# Side-chain swaps in a minibinder against a Saccharopolyspora zinc finger

The starting design is a 74-residue helical minibinder that sits against a zinc-finger protein from Saccharopolyspora, mainly through its first and third helices and the loops that follow them. All structures and binding outcomes here come from computation, and none has been measured.

Target sequence (possibly one domain of the protein): MFGISSVGPVVYWRPHGGRRHALWPPELPRAGQTRETVCGGTITLADPSEVDWLDPTCEFCMAKARELRDARERGPE

Starting binder sequence: SNMSDEEIIEEALDEVEKYADDPDKLAEALAKKFKKLGVKKKDVKKIMLKLAKKGGQYSPLPSADALLDAYEKQ

Predicted structure:
């Protein structure tokens, strides 16, 4: 996909409630799913509007996503 | 003759890949890239919307405000 990981992204991102949240495990998000964000919330996914993609990033999700990326690069146990 | 939006987005996706986990540095890199490619400040929101639809699920892209601030610093 990108050069971030040989198996795809560590997390997927979706705007919800005014911020973009990270979703783990990295399964492709689809409208109608209920997913847990890495910051501990539960969201029901929708098709985001065009402007929703401009929402700011949730800081807790970003910190957790970095941790998950570092863990994957070290190798799962 | 002029670079299409799609070609601009492909160049921007290279920056997204490089700085995917650092939105502040990505904002700086995208502003620099967009200026180099001739993207005017007034068109930034339009281009960012298209970029977000293609790459936003892979990266915590910078906000439009952060990108516009980076334009002022270039």
């Amino acid at each position: 996909m990108f050069g971030i990981s040989s198996v795809g992204p560590v997390v997927y991102w979706r705007p919800h409630g005014g911020r973009r949240h990270a979703l783990w495990p990295p399964e492709l998000p689809r409208a109608g799913q209920t997913r847990e964000t890495v910051c501990g919330g539960t969201i029901t996914l929708a098709d985001p509007s065009e402007v929703d993609w401009l929402d700011p990033t949730c800081e807790f999700c970003m910190a957790k996503a970095r941790e998950l990326r570092d863990a994957r690069e070290r190798g799962p146990e | 003759s002029n670079m299409s939006d799609e070609e601009i987005i492909e160049e921007a996706l290279d920056e997204v890949e490089k700085y995917a986990d650092d939105p502040d540095k990505l904002a700086e890199a995208l502003a620099k890239k967009f200026k180099k490619l001739g993207v005017k400040k007034k068109d930034v929101k339009k281009i960012m919307l298209k970029l977000a639809k293609k790459g936003g699920q892979y990266s915590p892209l910078p906000s439009a405000d952060a990108l516009l601030d980076a334009y002022e610093k270039q």

The binder's first helix lies against target Phe2, near the N terminus. Its third helix covers the target helix bearing Glu50, Trp53 and Leu54, and binder Gln57 pairs backbone to backbone with Trp13 in a target strand. In the next loop, binder Pro60 rests among target Trp13, Thr57 and Met62. Each design is compared with the baseline, the best design so far, and all swaps are in the binder.

## 1. D21E+Y58S+L61R

D21E+Y58S+L61R scores below the baseline. Binder loop residues Asp21 and Leu61 originally meet target Arg69 and Arg20, respectively, while Tyr58 in helix 3 lies against target Met1, Phe2 and Tyr12. Serine gives up that aromatic surface, and Arg61 might repel target Arg20, but the new complex is too uncertain to confirm either effect.

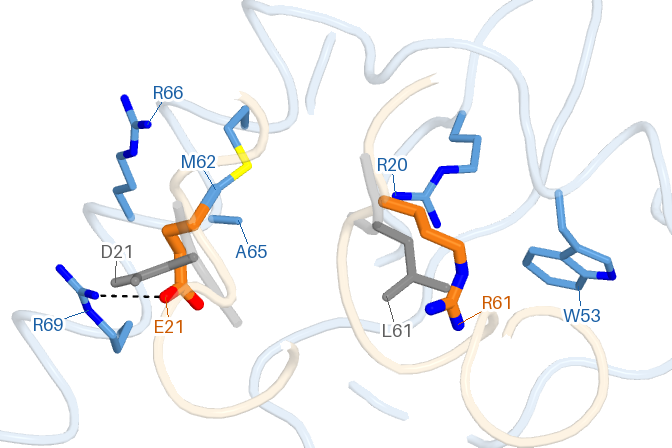
D21E and L61R with target Arg20, Met62 and Arg69, showing old side chains in gray, new ones in orange and target residues in blue. Dashes in these pictures mark polar contacts in a single prediction; the text goes by what most predictions agree on, which may be fewer bonds.

## 2. Q57N+L61M+A64R

With Q57N+L61M+A64R, the modelled interaction is essentially unchanged. Asparagine shortens binder Gln57, which lies against target Tyr12, methionine keeps position 61 hydrophobic, and arginine replaces Ala64, a helix 4 residue that grazes target Leu54. No reliable placement emerges, so the swaps are not kept.

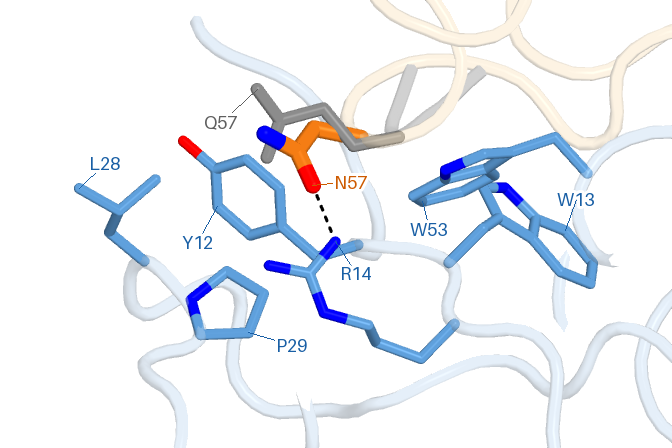
Q57N with target Tyr12, Trp13, Arg14 and Trp53.

## 3. E17I+D21G+L49I

E17I+D21G+L49I scores about level with the baseline. Binder Glu17, in helix 1, originally contacts target Phe2 and Gly3, and Leu49, in helix 3, contacts target Glu50 and Leu54. Glycine removes the side chain facing target Arg69. The new contacts cannot be determined, and the baseline stays.

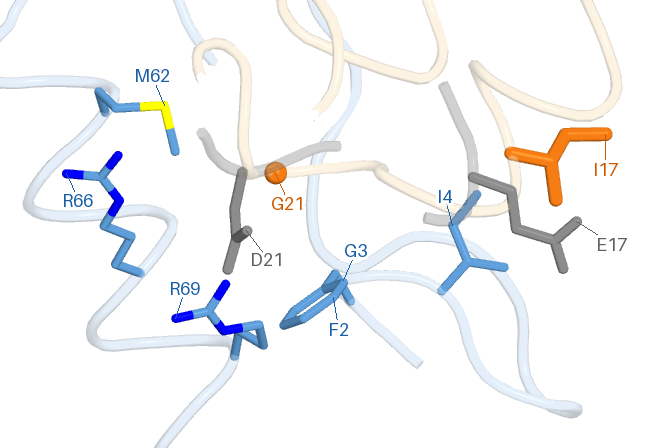
D21G and E17I with target Phe2, Gly3 and Arg69.

## 4. D21T+P60N+L61Q

The modelled interaction gets weaker with D21T+P60N+L61Q. The binder loses a negative charge near target Arg69, and polar amides replace the nonpolar Pro60 and Leu61. Proline's ring may suit target Trp13 and Met62 better, although the design has no dependable pose to show this.

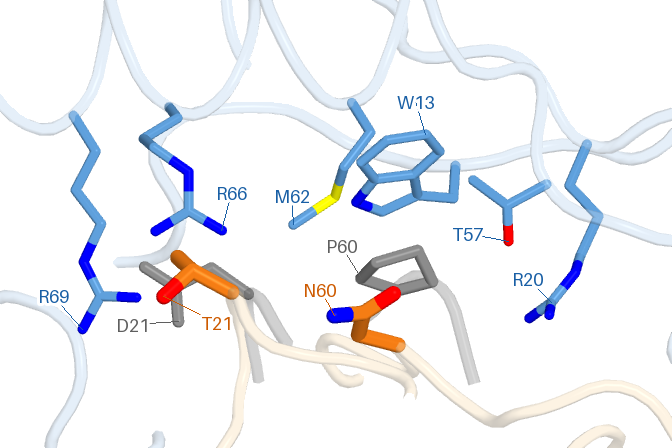
P60N and D21T, laid onto the baseline pose, with target Trp13, Met62 and Arg69.

## 5. E17I+P60G

E17I+P60G makes no appreciable difference to the score. Isoleucine offers a hydrophobic side chain where binder Glu17 meets target Phe2, while glycine removes the ring that meets target Trp13. The binder's position is unresolved, so contacts cannot explain the tie, and neither swap is retained.

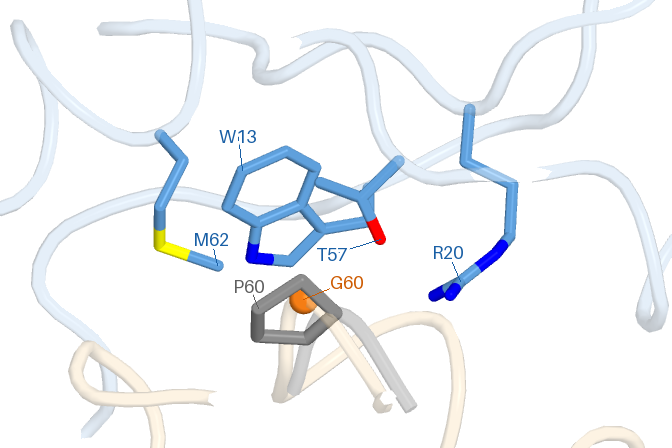
P60G with target Trp13, Arg20, Thr57 and Met62.

## 6. Q57N+S59Q+L61V

Q57N+S59Q+L61V falls below the baseline. It enlarges binder Ser59, a loop residue in marginal contact with target Trp13 and Arg20, and shortens the side chains at 57 and 61. Both of those positions originally form backbone hydrogen bonds to target strands, but the prediction is too unsure to say whether these survive.

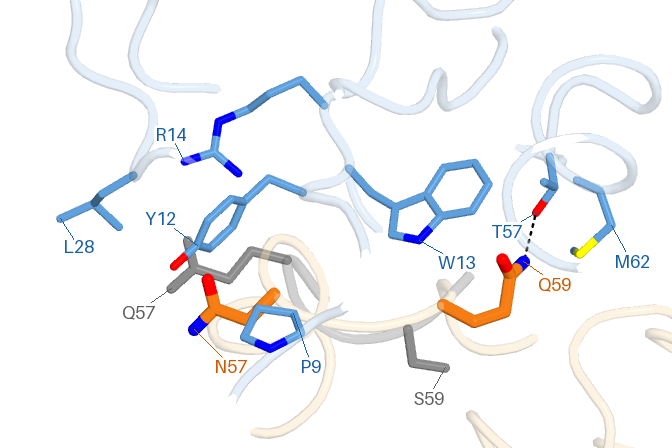
Q57N and S59Q with target Tyr12, Trp13 and Arg14.

## 7. Q57I+L61D+P62T

For Q57I+L61D+P62T, the modelled interaction is weaker. Isoleucine removes the amide of binder Gln57, and threonine replaces Pro62, a loop residue that only brushes target Arg20. Asp61 could in principle pair with that arginine, but no trustworthy arrangement supports this.

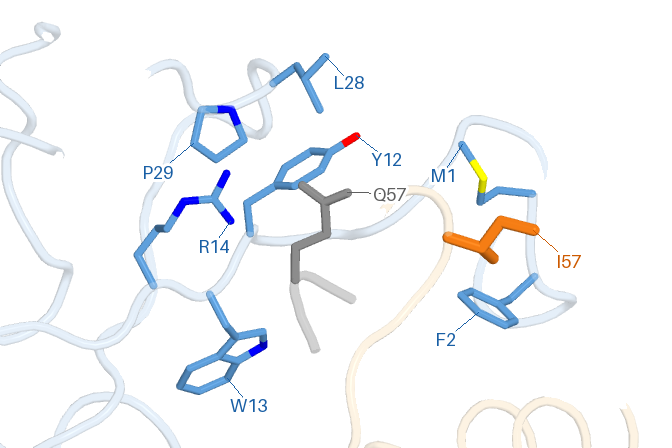
Q57I, laid onto the baseline pose, with target Tyr12, Trp13 and Arg14.

## 8. A20Y+S63V

A20Y+S63V scores below the baseline. Both swaps enlarge small binder loop residues: Ala20 sits against target Ile4, and Ser63 is at the fringe of target Arg20. Crowding is possible, but the uncertain structure leaves the cause open.

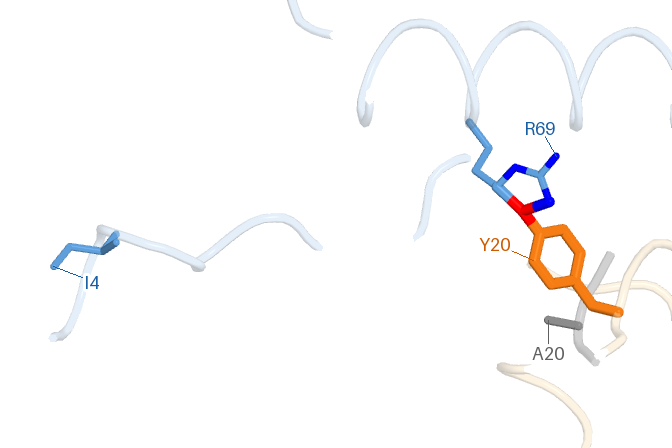
A20Y with target Ile4 and Arg69.

## 9. L49M+L61F

The modelled interaction gets stronger with L49M+L61F, which becomes the baseline. Binder Met49 keeps leucine's contacts with target Glu50 and Leu54 and also reaches Val51. Binder Phe61 lies against target Arg20, and its backbone now bonds to target Thr57 instead. A flexible methionine and an aromatic ring beside arginine could both help, apparently outweighing lost contacts of binder Ala20 with target Ile4 and binder Tyr58 with target Phe2.

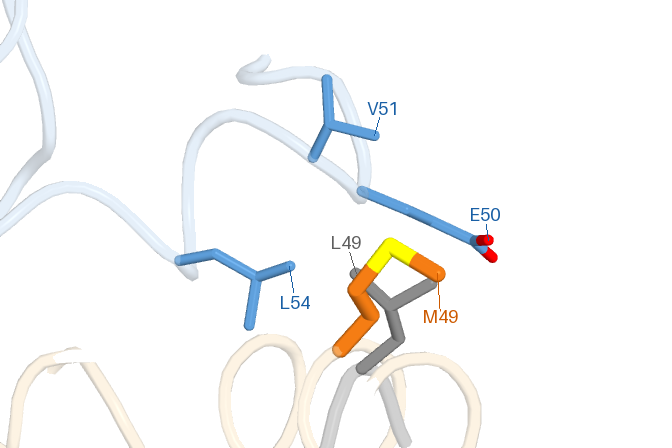
L49M with target Glu50, Val51 and Leu54.

## 10. D22E+Y58F

D22E+Y58F leaves the score much the same. At binder loop position 22, glutamate loses aspartate's faint contact with target Arg66. Binder Phe58 stays against target Tyr12 and gains Phe2, which binder Leu13 and Glu17 also contact. The tyrosine hydroxyl seems dispensable here, but the added contacts bring no net benefit and the swaps are dropped.

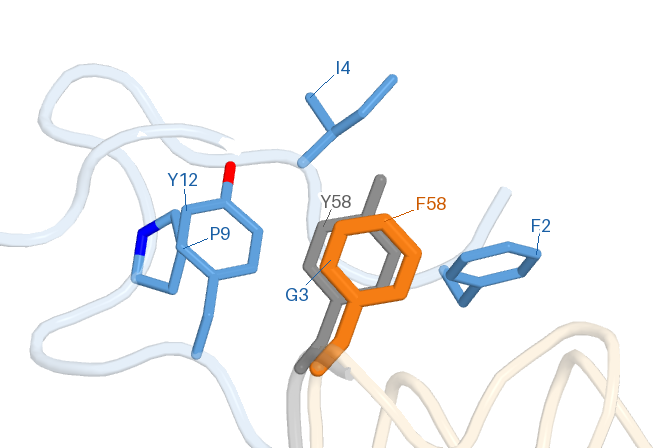
Y58F with target Phe2, Ile4 and Tyr12.

## 11. S59I+A64F

S59I+A64F scores above the baseline and replaces it. Where serine made only glancing contacts, binder Ile59 forms a backbone hydrogen bond to target Arg20. Binder Phe64 keeps alanine's contact with target Leu54 and adds a backbone bond to it. Since both new bonds use the main chain, the gain may reflect a better-seated loop. It comes even though binder Gln57 leaves target Tyr12 and binder Asp21 approaches the like-charged target Glu73.

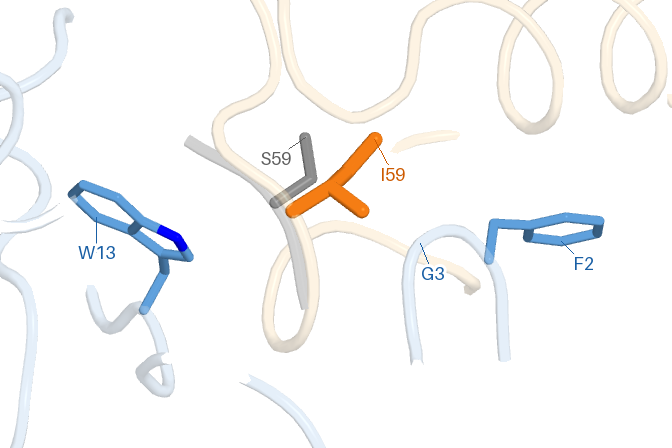
S59I with target Phe2, Gly3 and Trp13.

## 12. M48L+S63K

M48L+S63K makes the modelled interaction far weaker, and the binder can no longer be placed reliably. In the baseline, binder Met48 in helix 3 rests on target Leu54, and Ser63 lies against target Pro56. Branched leucine or long, charged lysine may fit poorly here, but their effects cannot be separated.

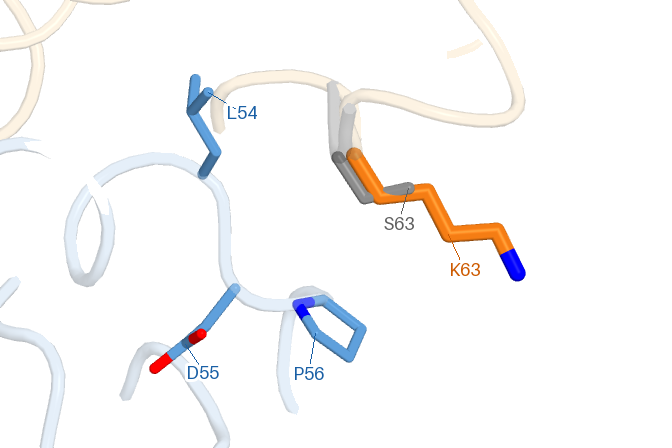
S63K with target Leu54, Asp55 and Pro56.

## 13. D21T+K53E

D21T+K53E scores below the baseline. Binder Thr21 contacts target Phe2 and avoids aspartate's repulsion with Glu73, but loses the contact and backbone bond with target Arg69. In helix 3, binder Lys53's salt bridge with target Glu50 gives way to two neighboring negative charges. That reversal is a plausible cause, though the loss at Arg69 may contribute.

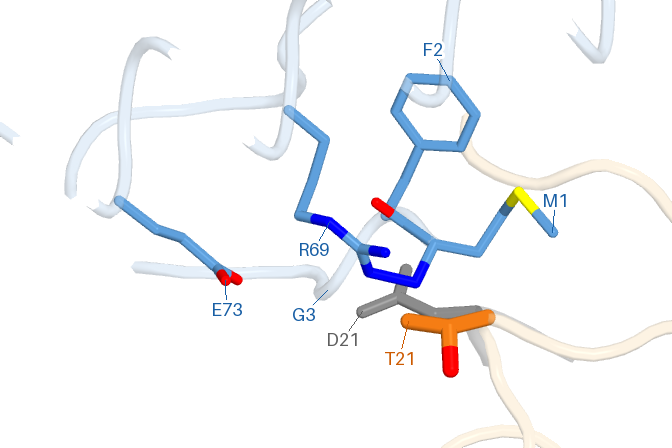
D21T with target Phe2, Arg69 and Glu73.

## 14. G55P+P60S

The score drops far below the baseline with G55P+P60S. Binder Gly55, in helix 3, has no consistent target contact, and its replacement only skims target Pro9. Binder Ser60 keeps target Met62 but loses Trp13. The binder shifts, and its Gln57 loses both the backbone pairing with target Trp13 and contact with Trp53. Proline may distort the helix, and serine may anchor the loop less well.

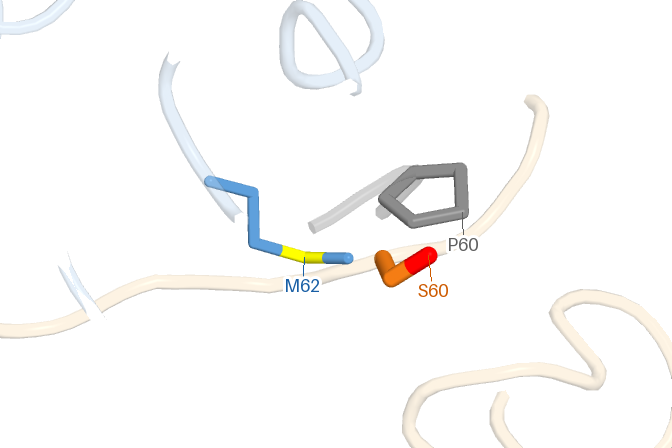
P60S with target Met62, with the baseline binder laid onto the new pose.

## 15. E17S+Q57R+F61L

With E17S+Q57R+F61L, the modelled interaction gets much weaker. Binder Ser17 lacks glutamate's contact with target Phe2. Binder Arg57 still pairs with target Trp13 and touches Trp53, but loses glutamine's hydrogen bond to Arg14 and contact with Pro29. A positive charge probably suits target Arg14 less than a neutral amide does. Binder Leu61 keeps the backbone bond to target Arg20 that Phe61 makes in this baseline, so contacts reveal little about that swap.

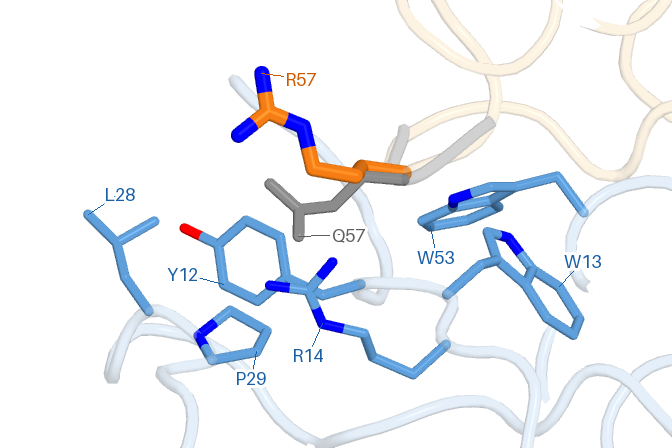
Q57R with target Trp13, Arg14, Pro29 and Trp53.

## 16. M49R+G56S+F64A

M49R+G56S+F64A scores far above the baseline and is carried forward. Binder Arg49 trades methionine's contacts with target Val51 and Leu54 for a salt bridge with Glu50. In helix 3, binder Ser56 keeps glycine's backbone bond to target Arg20, adds hydrogen bonds to Arg20 and the Trp53 backbone, and nestles against Trp53. Binder Ala64 preserves both interactions with target Leu54, suggesting that they need no ring.

Target Leu54 also gains binder Ala52 and Phe61 as neighbors while losing Lys45, and binder Gln57 regains target Tyr12. The new polar interactions probably drive the gain, though no swap is tested alone.

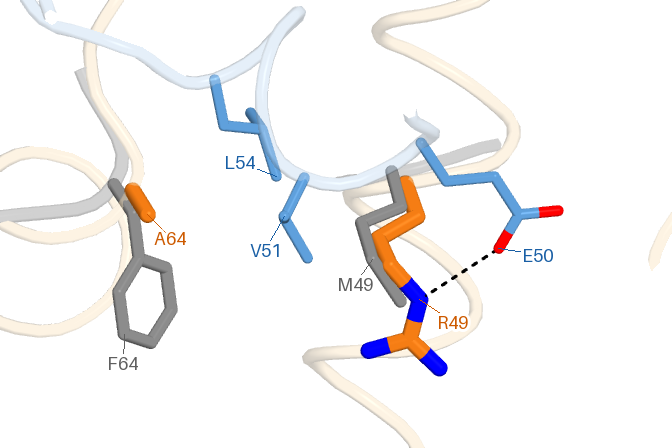
M49R and F64A with target Glu50, Val51 and Leu54.

## 17. E17G+M48R

E17G+M48R weakens the modelled interaction greatly and leaves no credible pose. Binder Glu17 has no persistent target contact in this baseline, although glycine could destabilize helix 1. Arginine at binder position 48 puts a charge where methionine meets the hydrophobic target Leu54, which may be the greater cost.

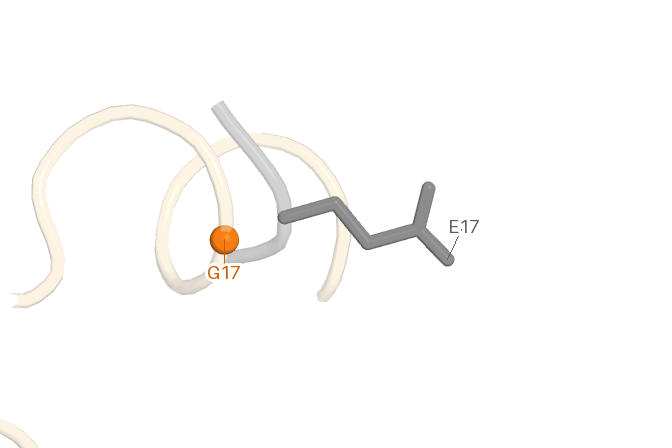
E17G, laid onto the baseline pose, with no target residue close enough to be drawn.

## What the predictions favor for this target

Design 16 is the best overall, scoring far above the start with a confidently predicted interface. It carries L49R+G56S+S59I+L61F.

Final binder sequence: SNMSDEEIIEEALDEVEKYADDPDKLAEALAKKFKKLGVKKKDVKKIMRKLAKKGSQYIPFPSADALLDAYEKQ

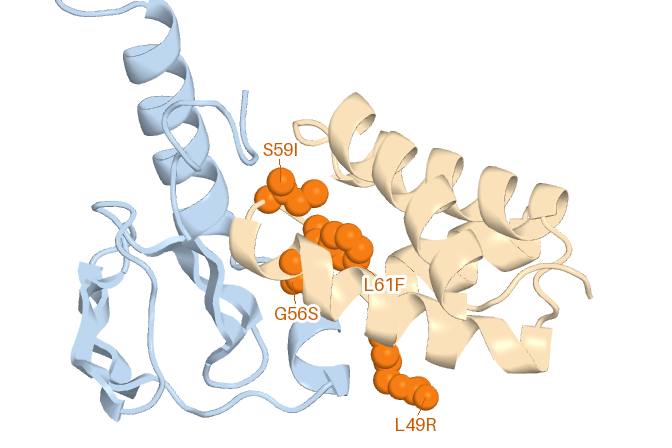
The final complex, with the target in pale blue, the binder in pale orange and side chains that differ from the start as orange spheres.

The predictions favor a binder that covers target Leu54 with nonpolar side chains, here Met48, Ala52, Phe61 and Ala64, and meets target Glu50 with a positive charge such as Arg49. They also favor a small hydroxyl at binder position 56, linking target Arg20 and Trp53, and glutamine at 57, bonding to target Trp13 and Arg14.

Binder Tyr58, Ile59 and Pro60 supply aromatic and nonpolar surface for target Phe2, Ile4, Tyr12, Trp13 and Met62. Backbone bonds from binder positions 59 and 61 hold target Arg20, while binder Asp21 forms a salt bridge with target Arg69 despite nearby Glu73.

The models argue against a negative charge facing target Glu50, arginine facing target Arg14, proline at binder position 55, lysine at 63, and replacing binder Met48. Because every design combines swaps, these preferences remain inferences about individual positions.